Researcher: The target is the flagella synthesis protein FlgN from Marinimicrobium.

Target sequence: MTPSAESVSQMLAHDAQAIEELSQVLLQEREALEQRDLDALPPLIDAKNRLMAALGEHALQRQSWLDAATLPHNHEGWQKWLHQRPDTRGQAPQWQELAEHFEACRALNDINGKIIQRSRQTVGTLLDLLRGQSNDGPSLYNAQGRSGPQGGSQTLVKA

Starting minibinder sequence: MSDEEIKEELKKAAKENGFSPEGEEIALDEFDKFKKPNKKELDDKEEIKLLISNLLTLAVLIMN

Modeller: Every structure and binding effect here is a computed prediction, not a measurement.

Researcher: What does F31L do in the binder's second helix?

Modeller: It is predicted to be harmless, but no improvement. The pose shifts, yet neither Phe31 nor the smaller leucine keeps a steady hold on the target. The starting design remains the running best.

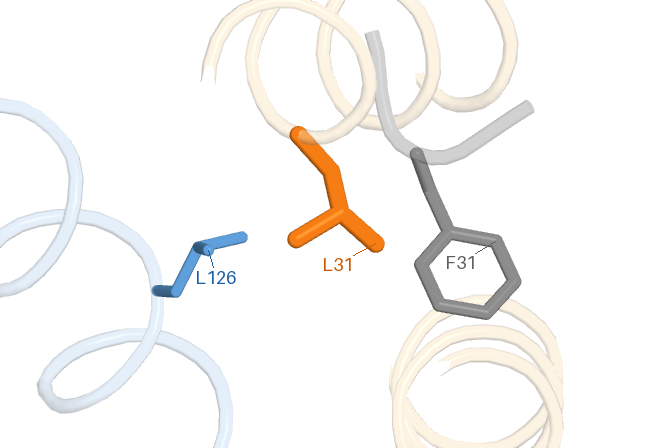
F31L near the target's Leu126, with the old side chain gray, the new one orange and target residues blue. Each close-up shows one of several predicted models, with close polar atoms joined by dashes; the text counts only contacts that most of the models share.

Researcher: What about N38M in a loop, with V60A and I62V in the third helix?

Modeller: The trio scores far below the running best, and no reliable pose emerges. The binder's Asn38 has no steady partner, but its Val60 rests on the target's Met52 and Leu55, and its Ile62 on the target's Arg106. Shortening both may weaken that packing, though the effects cannot be separated.

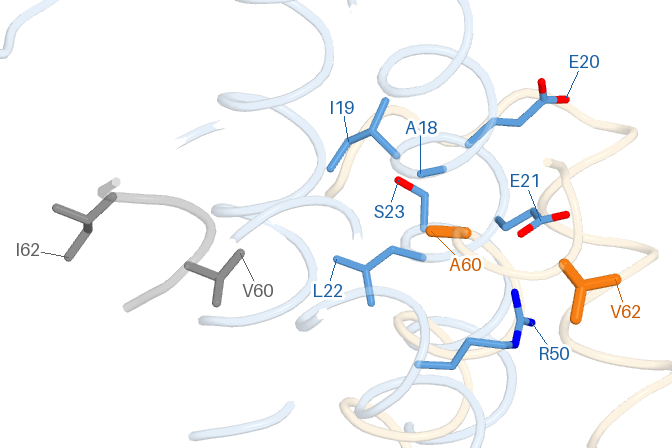
V60A and I62V, with target residues including Ile19, Leu22 and Arg50.

Researcher: And A27S in the second helix, with E46L and L50E in the third?

Modeller: Together they are predicted to be very harmful, leaving the pose uncertain. The binder's Ala27 and Glu46 make no lasting contacts, whereas its Leu50 nestles against the target's Leu33, Leu41 and Ile116. A charge in that greasy patch is the likeliest culprit.

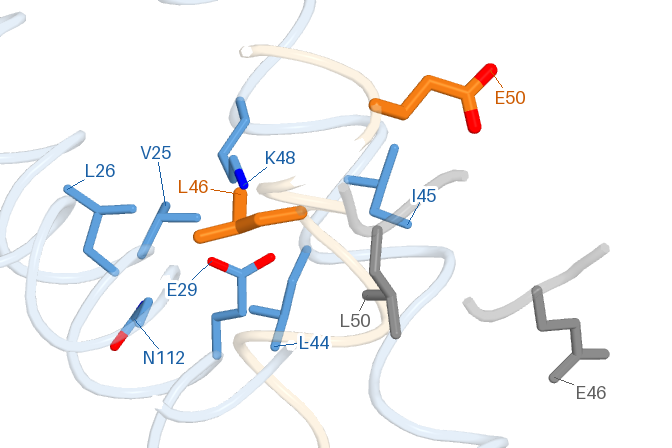
L50E and E46L, with target residues including Leu26, Ile45 and Lys48.

Researcher: How does E30R fare in the second helix?

Modeller: It scores about level with the running best and is not kept. The binder's Glu30 has no steady contact. In a shifted pose, arginine comes close to the target's Arg106, a meeting of like charges with no evident net cost.

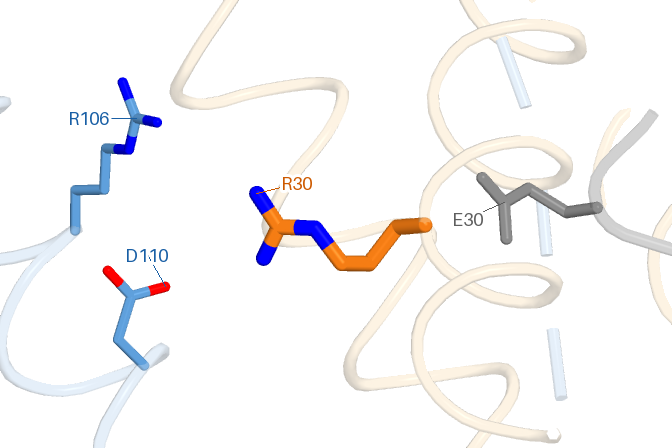
E30R beside the target's Arg106 and Asp110.

Researcher: What happens with M63S, late in the third helix?

Modeller: This step is predicted to diminish binding. The binder's Met63 lies against the target's Ala59 and Leu60, and a short, polar serine probably cannot cover that nonpolar surface. The variant has no dependable pose to confirm this.

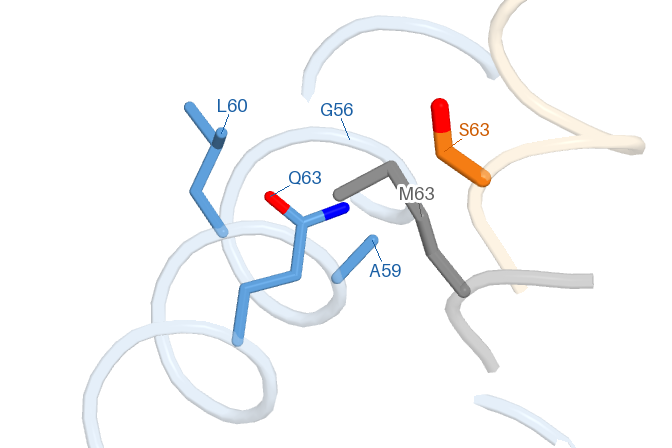
M63S with the target's Gly56, Ala59, Leu60 and Gln63.

Researcher: Suppose N17I in the first helix comes with N38D and E46L?

Modeller: The combination is predicted to boost binding and becomes the running best. None of the three original residues has a steady contact. Now the binder's Ile17 meets the target's Met52 and Ala53, and its Leu46 meets the target's Leu38 and Leu41, while its Asp38 stays unengaged. The pose shifts, and the binder's Met63 leaves the target's Leu60. Added hydrophobic coverage plausibly explains the gain, though no single substitution can claim it.

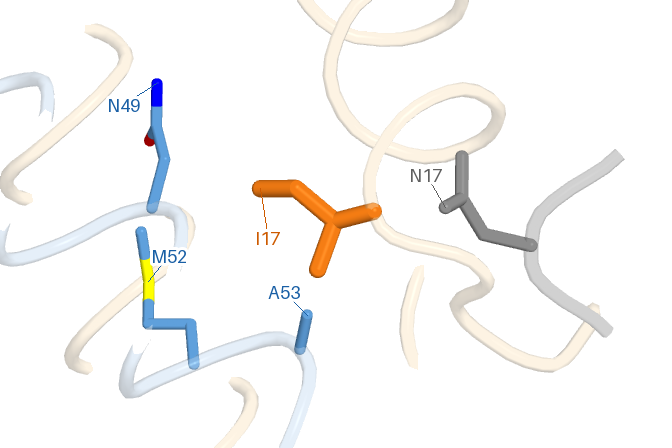
N17I beside the target's Asn49, Met52 and Ala53.

Researcher: What do L46M and L61R do in the third helix?

Modeller: They score far below the running best, without a trustworthy pose. The binder's Leu46 covers the target's Leu38 and Leu41, and its Leu61 fits against the target's Phe102, Cys105 and Arg106. Methionine stays hydrophobic, so I suspect the arginine more: it would bring positive charge into a largely nonpolar site beside another arginine.

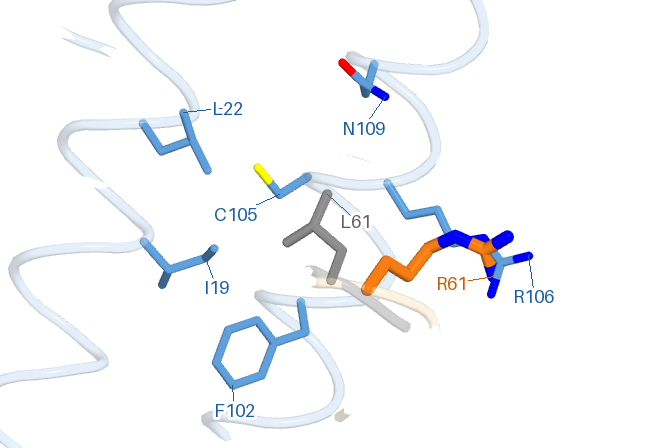
L61R with target residues including Phe102, Cys105 and Arg106.

Researcher: And K36Q in the second helix, plus L56K in the third?

Modeller: The pair is predicted to be harmful. Glutamine loses the faint contact of the binder's Lys36 with the target's Gln117, while Lys56, like Leu56, lies on the target's Met52. But the pose moves: the binder's Ile17 trades the target's Met52 and Ala53 for Leu130 and Ser134, and the binder's Phe34 leaves the target's Gln117. This rearrangement may be the cost, and either substitution could drive it.

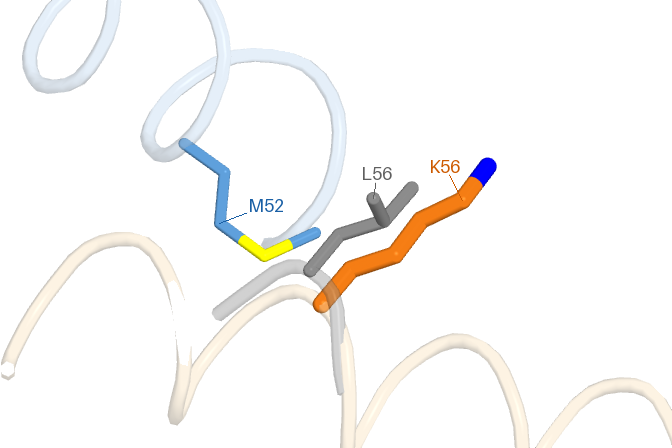
L56K beside the target's Met52.

Researcher: Does E47H, in the third helix, change anything?

Modeller: It is predicted to be neutral, so the running best stands. The binder's Glu47 only grazes the target's Ser119. Histidine instead leans on the target's Arg120, with no apparent benefit.

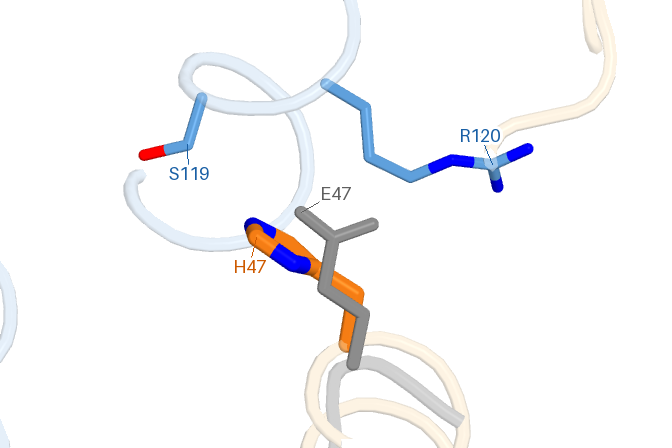
E47H with the target's Ser119 and Arg120.

Researcher: What of E22I in the second helix, with L56P and L58F in the third?

Modeller: These are predicted to diminish binding sharply, and the pose becomes unreliable. The binder's Glu22 only brushes the target's Gln63 and His73, while its Leu56 and Leu58 sit on the target's Met52 and Arg106, respectively. Proline lacks the backbone NH a helix needs and may distort this one, though the bulkier phenylalanine could contribute.

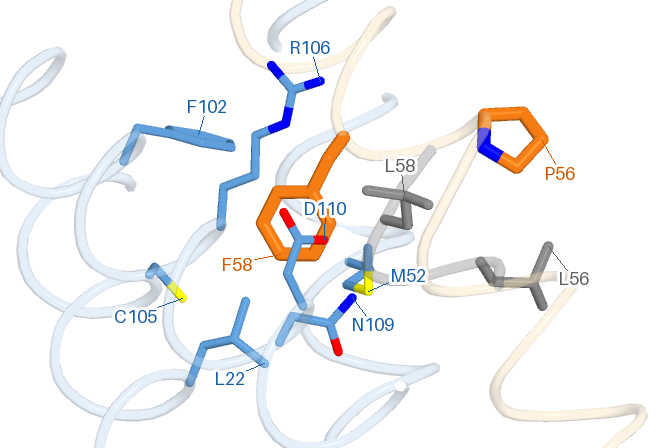
L58F and L56P, with target residues including Met52, Phe102 and Arg106.

Researcher: How about F34S in the second helix and N54D in the third?

Modeller: That step scores far below the running best and yields no convincing pose. The binder's Phe34 presses on the target's Gln117. The binder's Asn54 touches the target's Ile116 and hydrogen bonds with the target's Asn109 through side chain and backbone. Serine removes the ring, and aspartate replaces a donor amide with a charge, so either could be responsible.

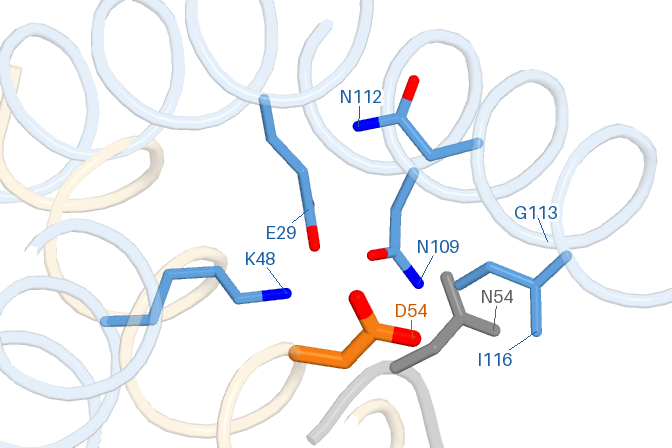
N54D with target residues including Asn109, Asn112 and Ile116.

Researcher: What does P37K do at the end of the second helix?

Modeller: It is predicted to be very helpful and gives a new running best. The binder's Pro37 has no steady contact, and lysine just skims the target's Gln117 and Gln121, too little to explain so large a gain. Perhaps removing proline lets the helix end and adjoining loop settle better.

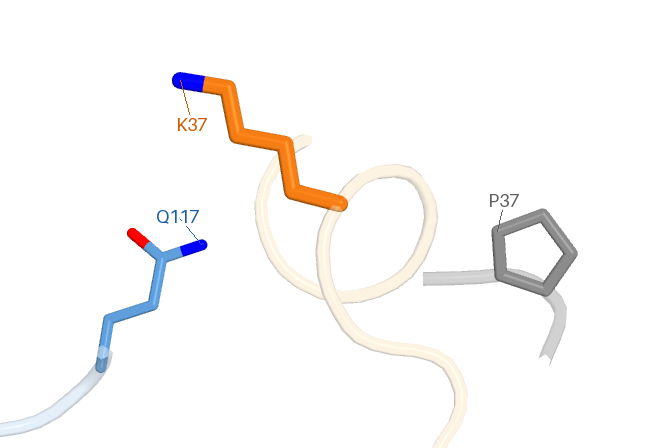
P37K near the target's Gln117.

Researcher: And F19L, in the loop after the first helix, together with K37F?

Modeller: They are predicted to diminish binding greatly. The binder's Phe19 reaches the target's Met52, which leucine fails to do. The binder's Phe37 settles on the target's Gln117, where lysine touches only lightly, and the binder's Thr57 picks up the target's Met52. Losing either the ring at 19 or the lysine may outweigh those additions.

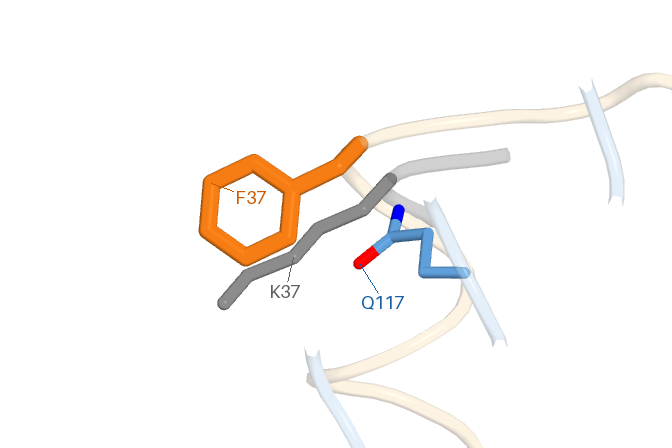
K37F beside the target's Gln117.

Researcher: What about S20E in that same loop?

Modeller: The variant scores below the running best. The binder's Ser20 tucks against the target's Leu60, and glutamate loses that contact, probably because a long, charged side chain suits the spot poorly. A new hydrogen bond from the binder's Glu22 to the target's Gln63 does not appear to compensate.

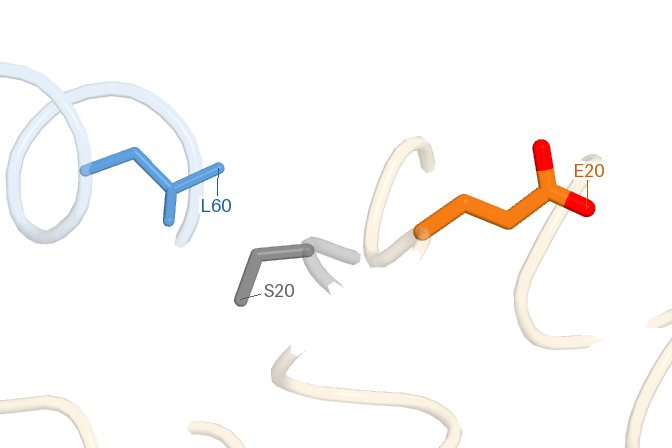
S20E near the target's Leu60.

Researcher: How do N54F and L56V fare in the third helix?

Modeller: A large loss of binding is predicted. The binder's Phe54 lies against the target's Asn109 and Gly113 and keeps its backbone hydrogen bond, but cannot make asparagine's side-chain bonds. Valine, like leucine, touches the target's Met52. As the pose shifts, the binder's Phe19 and Thr57 lose the target's Met52 and Leu22, respectively. The missing amide is a plausible cause, though it is never changed alone.

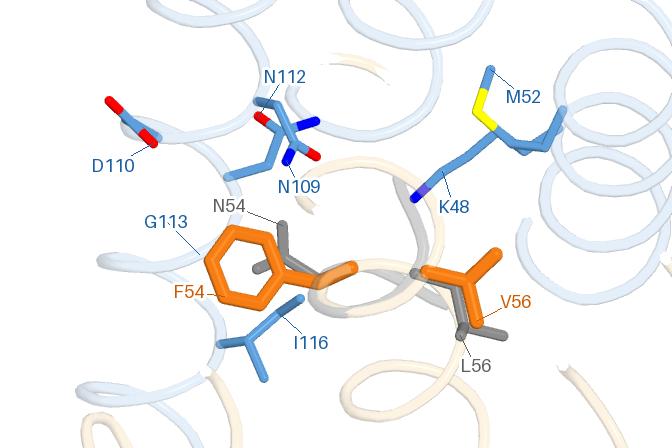
N54F and L56V, with target residues including Met52, Asn109 and Gly113.

Researcher: And L51I with V60F, also in the third helix?

Modeller: This pair scores above the running best and replaces it. Unlike Leu51, the binder's Ile51 engages the target's Ile116. The binder's Phe60 keeps valine's contacts with the target's Met52 and Leu55 and extends to the target's Phe102. The binder's Lys40 gains a hydrogen bond to the target's Arg120 backbone, and its Leu46 adds the target's Pro42, while its Ser20, Leu56 and Thr57 each lose a contact. Fuller hydrophobic packing probably helps, but the credit cannot be divided.

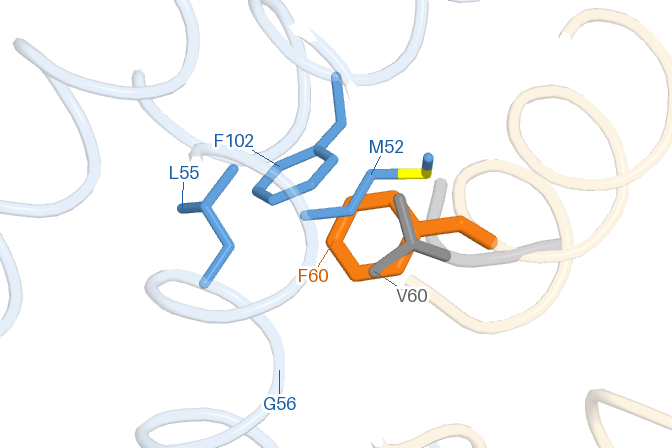
V60F with the target's Met52, Leu55, Gly56 and Phe102.

Researcher: Which design is best overall?

Modeller: This one, carrying N17I, P37K, N38D, E46L, L51I and V60F. It scores far above the start, and its interface is predicted with confidence.

Final sequence: MSDEEIKEELKKAAKEIGFSPEGEEIALDEFDKFKKKDKKELDDKLEIKLIISNLLTLAFLIMN

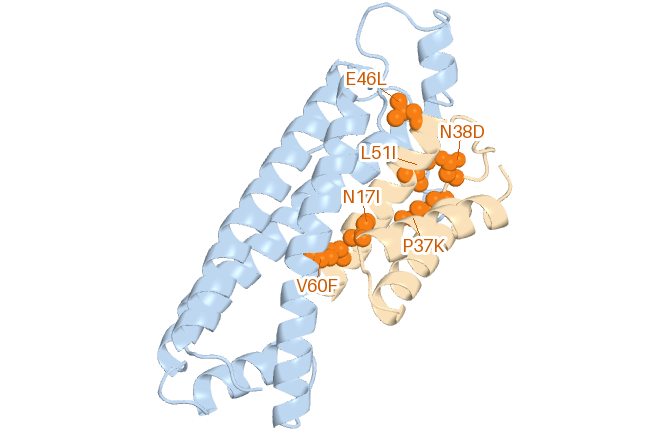
The final complex, with the target pale blue, the binder pale orange and the side chains changed from the start as orange spheres.

Researcher: So what does this target want from a binder?

Modeller: The predictions favor an intact third helix with a largely hydrophobic face. Its Leu46 and Leu50 cover the target's patch around Leu38, Leu41 and Ile45, and its Ile51 meets the target's Ile116. Its Phe60 and Leu61 fill the region around the target's Leu55, Phe102 and Cys105, while its Leu58 and Ile62 lie along the target's Arg106. The binder's Ile17 and Phe19 add cover over the target's Met52.

Polar groups are favored where they have partners: the binder's Asn54 with the target's Asn109, its Ser53 with the target's Lys48, and its Asp38 and Glu47 in salt bridges with the target's Arg120, although histidine does about as well at 47. Lysine in place of proline at binder position 37 gives the clearest single predicted gain.

The predictions disfavor serine at binder position 63 and glutamate at 20. With less certainty, since these come in combinations, they also argue against charges at 50 and 61, proline at 56, shorter side chains at 60 and 62, and giving up the rings at 19 and 34 or the amide at 54.